# Substitutions in a nanobody against a YCII-related protein

The target is a YCII-related domain-containing protein from an unclassified Novosphingobium; the sequence may cover just one domain.

Target sequence: MGKYVMVVQSAAVPGKEAEYRDWYDAVHFHEICAIPGITGGRRLEPTGVAMGGDGPQSLVLYEIEADDPGAVMAEMAARSADGRITRSEFMDRSQSKLWIYADREMEG

Starting nanobody (VHH), 118 residues: QVQLQESGGGLVQAGGSLRLSCAASAAPVSDLDVGWYRQAPGKERAAAAAALGDDFAFAADSVKGRFTISRDNAKNTVYLQMNSLKPEDTAVYYCAAALWTGGRRAYWGQGTQVTVSS

Backbone model:
């Protein structure tokens, strides 16, 4: 059983930011958190404080406890294909990115 | 209305390979999240492999390393390549998809039988 963070960046279709935020908050976040292995998450927005350029419009960190984080992705893909995880016309598909990171064991 | 048509099922010996096809109409496959599901006799339908758009493709643990989902946007078709088949892979295989826009509705094909003999 390992611990991971799934890092999701995304953005609304221009002009649909409020609709996207409301849908993500009310529907999508909870659908993702229902996937076995995801133990919670945090929805994040930029503050305007940055170095090296602006961060993504929307950032979500999901906590994962699983033997294989690939299985979490497999379940997400399956639930997306069969409608248990919804999509929104307000989501800019070209801005969606996802990574899974593991804790790095540091000495000390 | 999105329509999905599976093909490529049949009888195959254990250790063999098959490629299932799912032809989509009324929407480009690039606008779909797509999955392959299977239902063995007396069991509930379960996911075998799925893709999130063009970028991510995954297989269930029971078929990991043996099954691969892919798509050909030009032919508007999704594939399931099944290698190293085992008798326990015997099932009706269904293609399912959901549109990125308004994605509450999932569409299902009619199913194609795969039978793996020992």
């Amino acid at each position: 059983m390992g611990k991971y963070v799934m890092v999701v960046q995304s953005a609304a279709v221009p002009g649909k930011e409020a609709e996207y935020r409301d849908w993500y908050d009310a529907v999508h976040f909870h659908e993702i958190c229902a996937i076995p292995g995801i133990t919670g998450g945090r929805r994040l927005e930029p503050t305007g404080v940055a170095m090296g350029g602006d961060g993504p419009q929307s950032l979500v960190l999901y906590e994962i406890e699983a033997d294989d984080p690939g299985a979490v992705m497999a379940e997400m893909a399956a639930r997306s294909a069969d409608g248990r995880i919804t999509r929104s016309e307000f989501m800019d598909r070209s801005q969606s990115k996802l990574w899974i990171y593991a804790d790095r064991e540091m000495e000390g | 209305q999105v329509q999905l048509q599976e093909s490529g099922g049949g009888l195959v010996q254990a250790g063999g390979s098959l490629r299932l096809s799912c032809a989509a109409s009324a929407a480009p496959v690039s606008d779909l999240d797509v999955g392959w599901y299977r239902q063995a006799p007396g069991k509930e339908r379960a996911a075998a492999a799925a893709a999130l758009g063009d970028d991510f493709a995954f297989a269930a643990d029971s078929v990991k390393g043996r099954f691969t989902i892919s798509r050909d946007n030009a032919k508007n078709t999704v594939y399931l390549q099944m290698n190293s088949l085992k008798p326990e892979d015997t099932a009706v295989y269904y293609c399912a998809a959901a549109l990125w826009t308004g994605g509450r509705r999932a569409y299902w094909g009619q199913g194609t039988q795969v039978t793996v003999s020992s």

The site includes a helical stretch of the target bearing M73, A74, A77, A78, S80, A81 and D82, the loop that follows with T86, R87 and E89, and nearby R93. Numbering runs sequentially along each chain, not by an antibody scheme. Every structure and outcome here is computed, with nothing measured in an experiment.

## 1. Positions 50 and 100

The first design changes A to F at position 50 and W to Y at position 100. It ranks far lower than the starting nanobody, which remains the current lead. Originally, binder A50 in CDR2 fits against target A77 and A78, while binder W100 in CDR3 lies against target R87, M91 and R93. The variant cannot be placed reliably. Phenylalanine may crowd the helix, or tyrosine may cover too little surface.

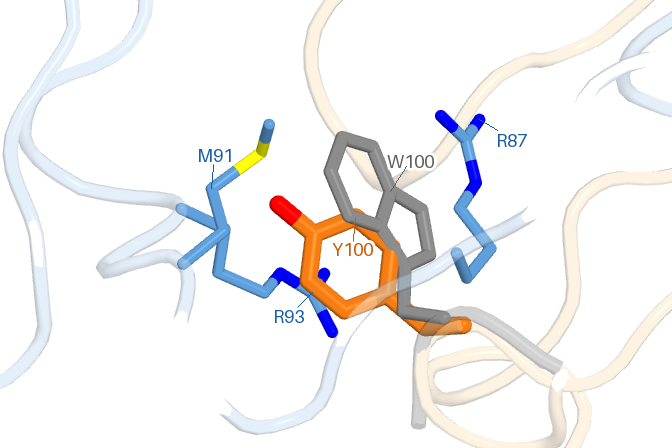
W to Y at position 100 near target R87, M91 and R93, with the old side chain gray, the new one orange and target residues blue. Throughout, dashed lines are the polar contacts of just the one model drawn; the text follows the consensus of the predictions, so the two can differ.

## 2. Position 53

Substituting G to Y at position 53 leaves predicted affinity about level. The CDR2 glycine only grazes target R93, whereas tyrosine rests against both R87 and R93. Binder Y37 also gains a hydrogen bond to the target D82 backbone. The added contact brings no clear benefit, and the tyrosine is not kept.

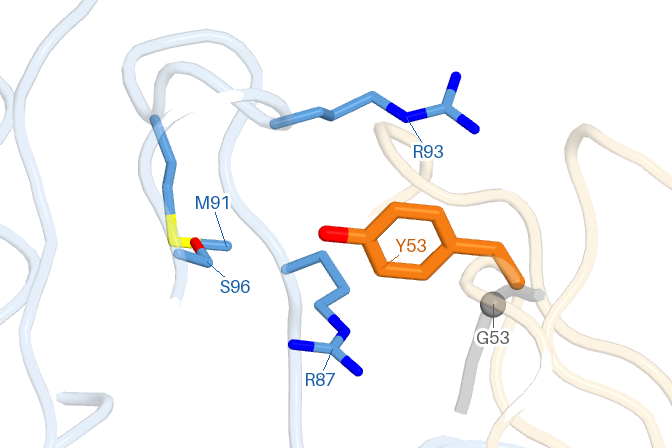
G to Y at position 53, with target R87, M91, R93 and S96.

## 3. Position 58

With F to G at position 58, predicted affinity rises. The CDR2 phenylalanine covers target M73, A74 and A77; glycine merely brushes A74. However, binder F56 now settles against target A74 and A77, and binder D33 against target A81. Removing one ring seems to let its neighbor take over the hydrophobic patch, perhaps with a better fit. This design becomes the current lead.

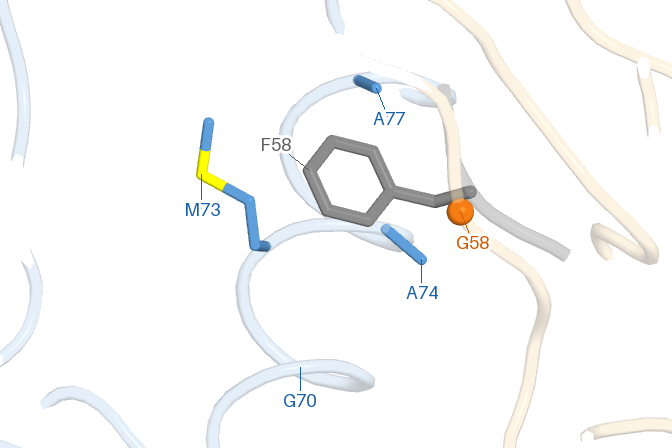
F to G at position 58, with target G70, M73, A74 and A77.

## 4. Position 52

Changing L to M at position 52 gives much the same rank. In CDR2, leucine contacts target A77, and the longer methionine reaches M76 as well. Either aliphatic side chain appears to suit this nonpolar spot. The current lead keeps leucine.

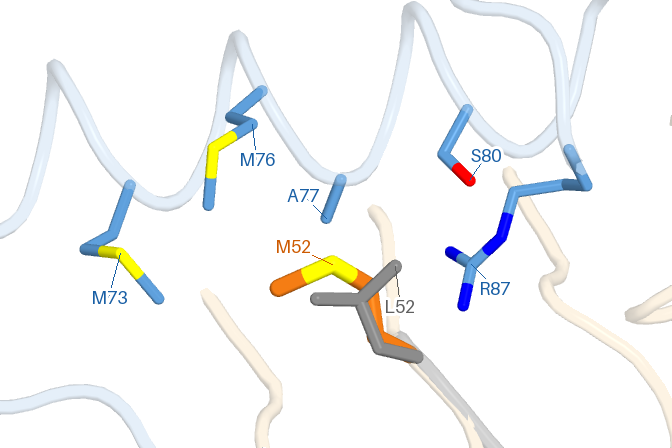
L to M at position 52, with target M73, M76, A77, S80 and R87.

## 5. Positions 53 and 59

This design combines G to R at position 53 with A to Y at position 59, and it ranks higher. Where glycine hardly meets target R93, binder R53 lies along it and hydrogen bonds to its backbone, despite their like charges. Position 59, also in CDR2, stays peripheral: alanine skims target A71 and A74, tyrosine only A74.

Binder D31 forms a salt bridge with target R93, and binder Y37 gives up packing against target A78 while moving its hydrogen bond from the D82 side chain to the backbone. Neither substitution can be credited alone, and both enter the current lead.

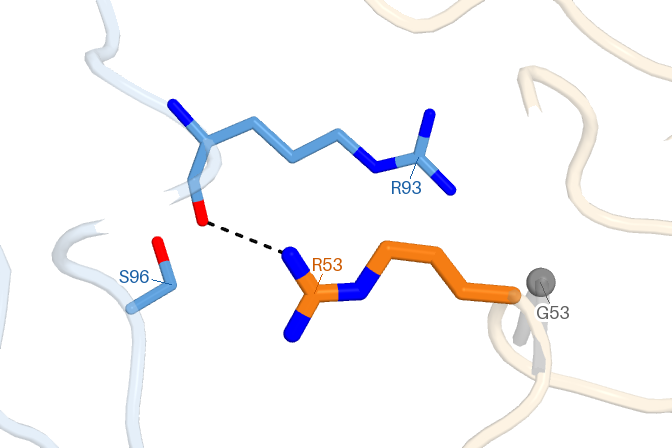
G to R at position 53, with target R93 and S96.

## 6. Position 56

A large predicted loss follows F to Q at position 56. In the current lead, this CDR2 ring covers target M73, A74 and A77. Glutamine has only glancing contact with target M73 and L98, and binder T101 parts from target E89. A polar amide is probably a poor match for a patch of methionine and alanines, so F56 stays.

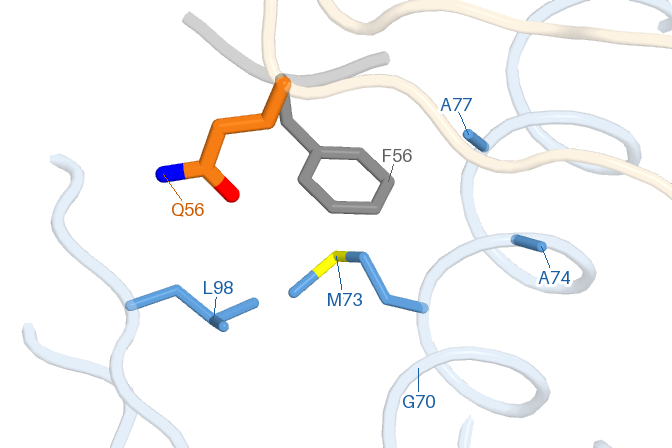
F to Q at position 56, with target M73, A74, A77 and L98.

## 7. Positions 30 and 53

Pairing S to R at position 30 with R to S at position 53 makes no clear difference to the ranking. Binder residue 30, in CDR1, keeps its hydrogen bond to target R93, which uses the backbone and needs no particular side chain. Serine at 53 loses the arginine's hold on target R93. That hold may be dispensable, unless R30 compensates in some unseen way. Neither substitution is adopted.

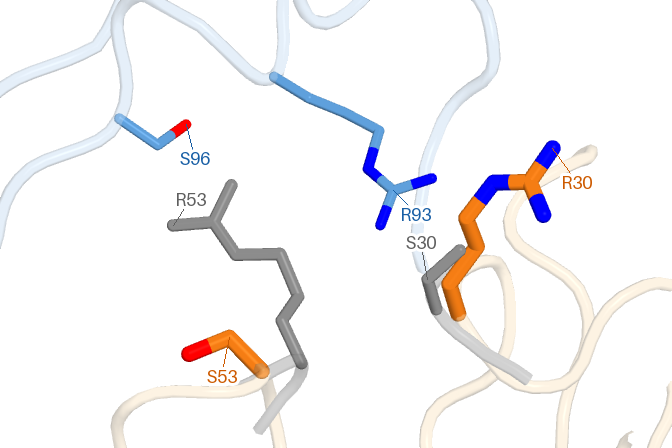
R to S at position 53 and S to R at position 30, with target R93 and S96.

## 8. Positions 56 and 100

Here F to Q at position 56 is joined by W to I at position 100, and predicted affinity falls sharply. The design removes the binder's rings from the target M73/A74/A77 patch and from target R87 and R93, and no dependable binding arrangement emerges. Since Q56 causes a large loss alone, the cost of isoleucine is unknown. The current lead stands.

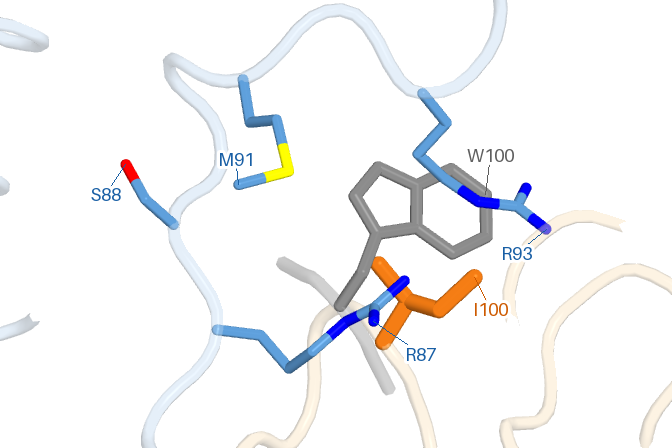
W to I at position 100, with target R87, S88, M91 and R93.

## 9. Position 35

The design with G to N at position 35 ranks far lower. This CDR1 glycine lightly touches target A81; with asparagine, the nanobody's placement becomes uncertain. There may be no room for a side chain so close to the helix, or asparagine may disturb the nanobody's own fold. Glycine is retained.

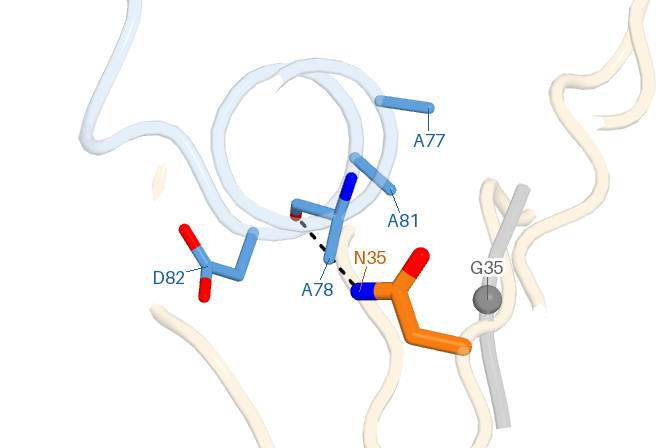
G to N at position 35, with target A77, A78, A81 and D82.

## 10. Positions 31 and 104

Predicted affinity holds steady with D to N at position 31 and R to K at position 104. Neutral N31 in CDR1 loses the aspartate's salt bridge to target R93, while K104 in CDR3 leans on target T86 as arginine does. The salt bridge seems to matter little here, perhaps because it is exposed to water. The current lead is unchanged.

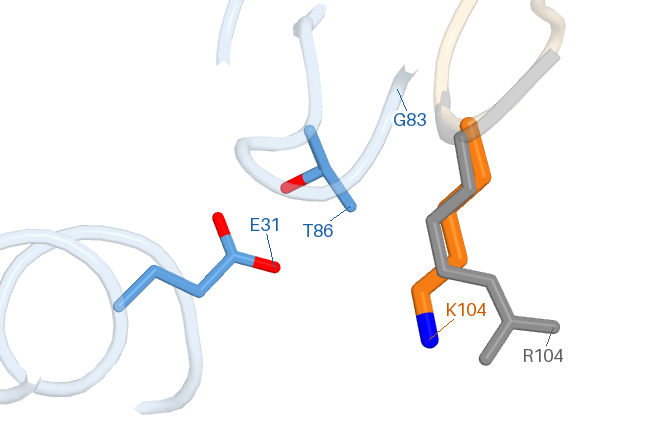
R to K at position 104, with target E31, G83 and T86.

## 11. Positions 53 and 99

Together, R to E at position 53 and L to Y at position 99 bring a large predicted loss. Binder E53 still lies against target R93 and trades the backbone hydrogen bond for a salt bridge. In CDR3, L99 grazes target R87, but Y99 finds no lasting contact.

Although binder Y37 regains a hydrogen bond to target D82, binder D31 loses target R93, F56 loses target A74, and G103 loses its backbone bond to target R87. Either substitution could cause this wider loosening, which apparently outweighs the new charge pair. Both are dropped.

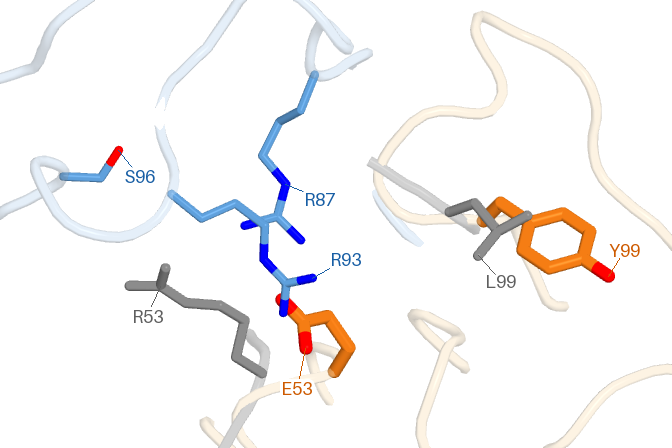
R to E at position 53 and L to Y at position 99, with target R87, R93 and S96.

## 12. Positions 56 and 106

With F to S at position 56 and A to G at position 106, the design ranks far below the current lead and is set aside. Serine removes the ring covering target M73, A74 and A77, and glycine removes a CDR3 methyl group resting on target D82. The modelled complex is too uncertain to read. Losing F56 is a plausible cause given design 6, though G106 may contribute.

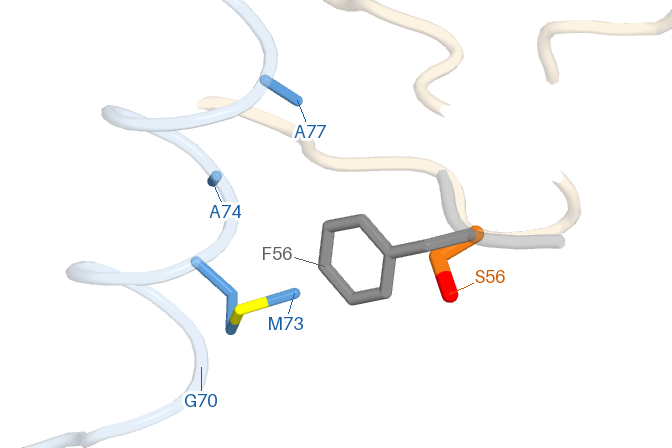
F to S at position 56, laid onto the earlier design's pose, with target G70, M73, A74 and A77.

## 13. Positions 35 and 58

Predicted affinity drops steeply for G to N at position 35 plus G to D at position 58. The two binder glycines sit in light contact with target A81 and A74, respectively, and the variant has no trustworthy fit. N35 alone is enough for such a loss, so aspartate at 58 cannot be judged. Both glycines stay.

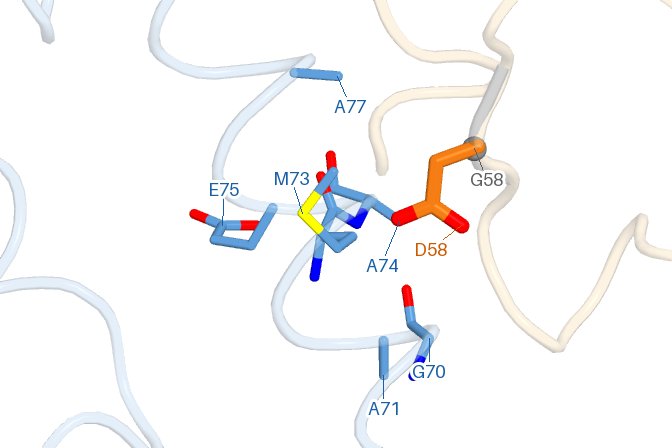
G to D at position 58, laid onto the earlier design's pose, with target G70, A71, M73, A74, E75 and A77.

## 14. Positions 52 and 56

Substituting L to F at position 52 and F to R at position 56 ranks far lower. Binder L52 and F56 share target A77 in the current lead, but the variant's position on the target is unresolved. Arginine brings charge to a nonpolar patch, and a ring at 52 evidently fails to rescue it or adds crowding of its own. Neither is kept.

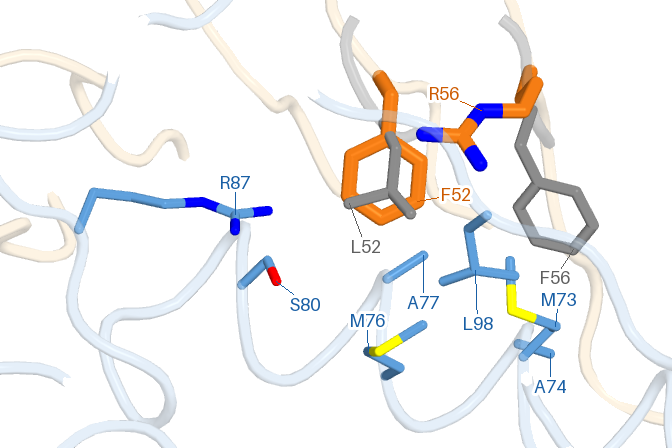
L to F at position 52 and F to R at position 56, laid onto the earlier design's pose, with target M73, A74, M76 and A77.

## 15. Position 33

For D to E at position 33, the prediction is essentially unchanged. The CDR1 aspartate contacts target S80 and A81 and forms a salt bridge with R87. Glutamate keeps S80 but pairs with target R93, which binder D31 releases. Binder R53 gains a hydrogen bond to the target S96 backbone, while binder Y37 loses its bond to the target D82 backbone and binder A98 leaves target A81. These exchanges seem to balance, and D33 remains.

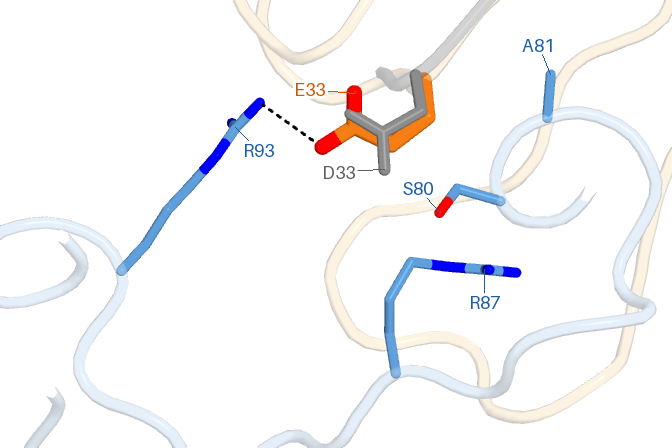
D to E at position 33, with target S80, A81, R87 and R93.

## 16. Position 33

Changing D to W at position 33 sends predicted affinity far down. Tryptophan cannot form the aspartate's salt bridge to target R87 and needs much more room beside target S80 and A81. No reliable complex is predicted, so lost charge and added bulk are both possible causes. The current lead keeps aspartate.

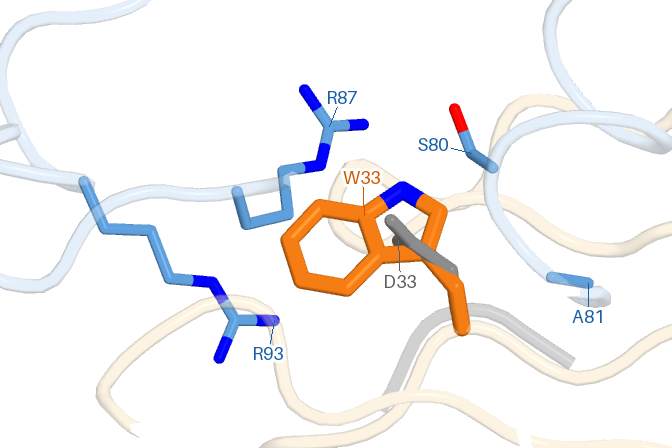
D to W at position 33, laid onto the earlier design's pose, with target S80, A81, R87 and R93.

## 17. Position 96

The substitution A to L at position 96 produces a large predicted loss and is discarded. Alanine, at the base of CDR3, just reaches target A81, and the leucine variant cannot be positioned with confidence. As at binder position 35, slight contact may mark a tight space that a larger side chain overfills.

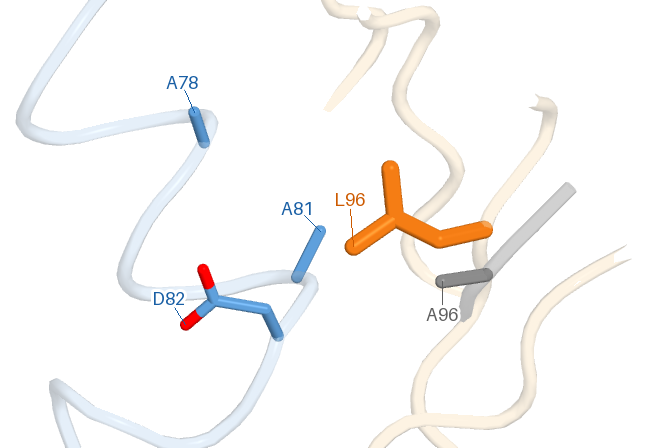
A to L at position 96, with target A78, A81 and D82.

## 18. Position 103

With G to A at position 103, the design ranks about level with the current lead. The CDR3 glycine makes a backbone-to-backbone hydrogen bond with target R87, while alanine only brushes target T86. Binder G102 takes over that bond, binder R53 gains one to the target S96 backbone, and binder T101 loses target E89. The loop appears to absorb the methyl group by shifting. Alanine is not carried forward.

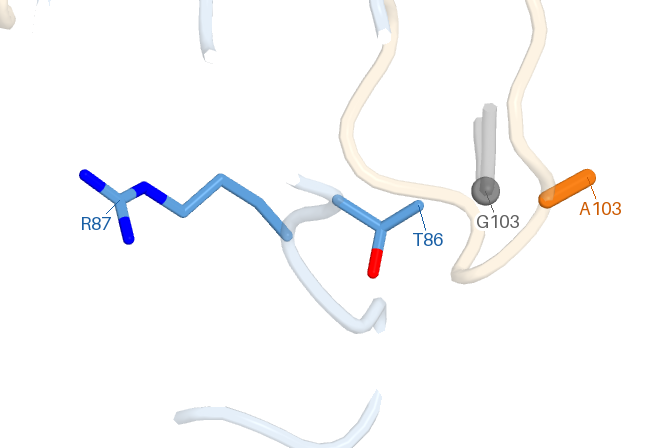
G to A at position 103, with target T86 and R87.

## The resulting nanobody

The best design overall is design 5, carrying F to G at position 58, G to R at position 53 and A to Y at position 59. It ranks far higher than the start, and its interface is predicted with confidence.

Final sequence: QVQLQESGGGLVQAGGSLRLSCAASAAPVSDLDVGWYRQAPGKERAAAAAALRDDFAGYADSVKGRFTISRDNAKNTVYLQMNSLKPEDTAVYYCAAALWTGGRRAYWGQGTQVTVSS

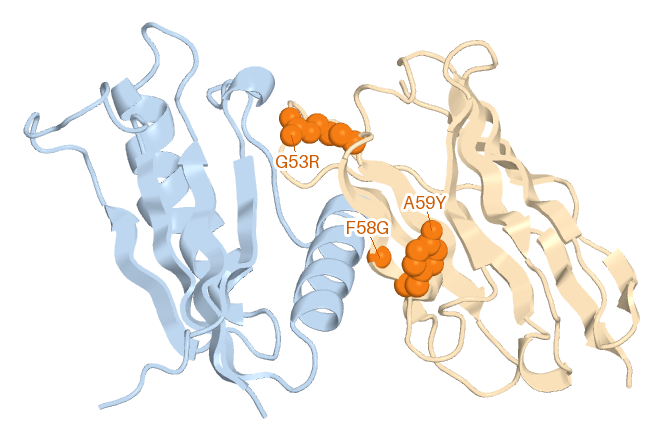
The whole final complex, with the target pale blue, the binder pale orange and side chains that differ from the start as orange spheres.

## What this target wants

The predictions favor a hydrophobic ring at binder position 56 over target M73, A74 and A77, with glycine at 58 apparently making room and leucine or methionine at 52. Every design that puts a polar or charged residue at 56 ranks far lower. Near target A81, they favor keeping binder G35 and A96 small, and avoiding asparagine and leucine there, respectively.

Toward target R87 and R93, an acid at binder position 33, either aspartate or glutamate, is preferred to tryptophan. Binder W100 lies against both arginines and is prudent to keep, as is A50 against the helix, although neither is substituted alone. Binder Y37, A106 and W108 surround target D82, and CDR3 backbone bonds to target A81 and R87 further secure the modelled interface.

Binder R53 and Y59 bring a predicted gain as a pair, while positions 30, 31, 103 and 104 tolerate the substitutions tried. An extra contact or salt bridge does not by itself raise predicted affinity; the predictions mainly favor a close, uncrowded fit along the target's alanine-rich helix.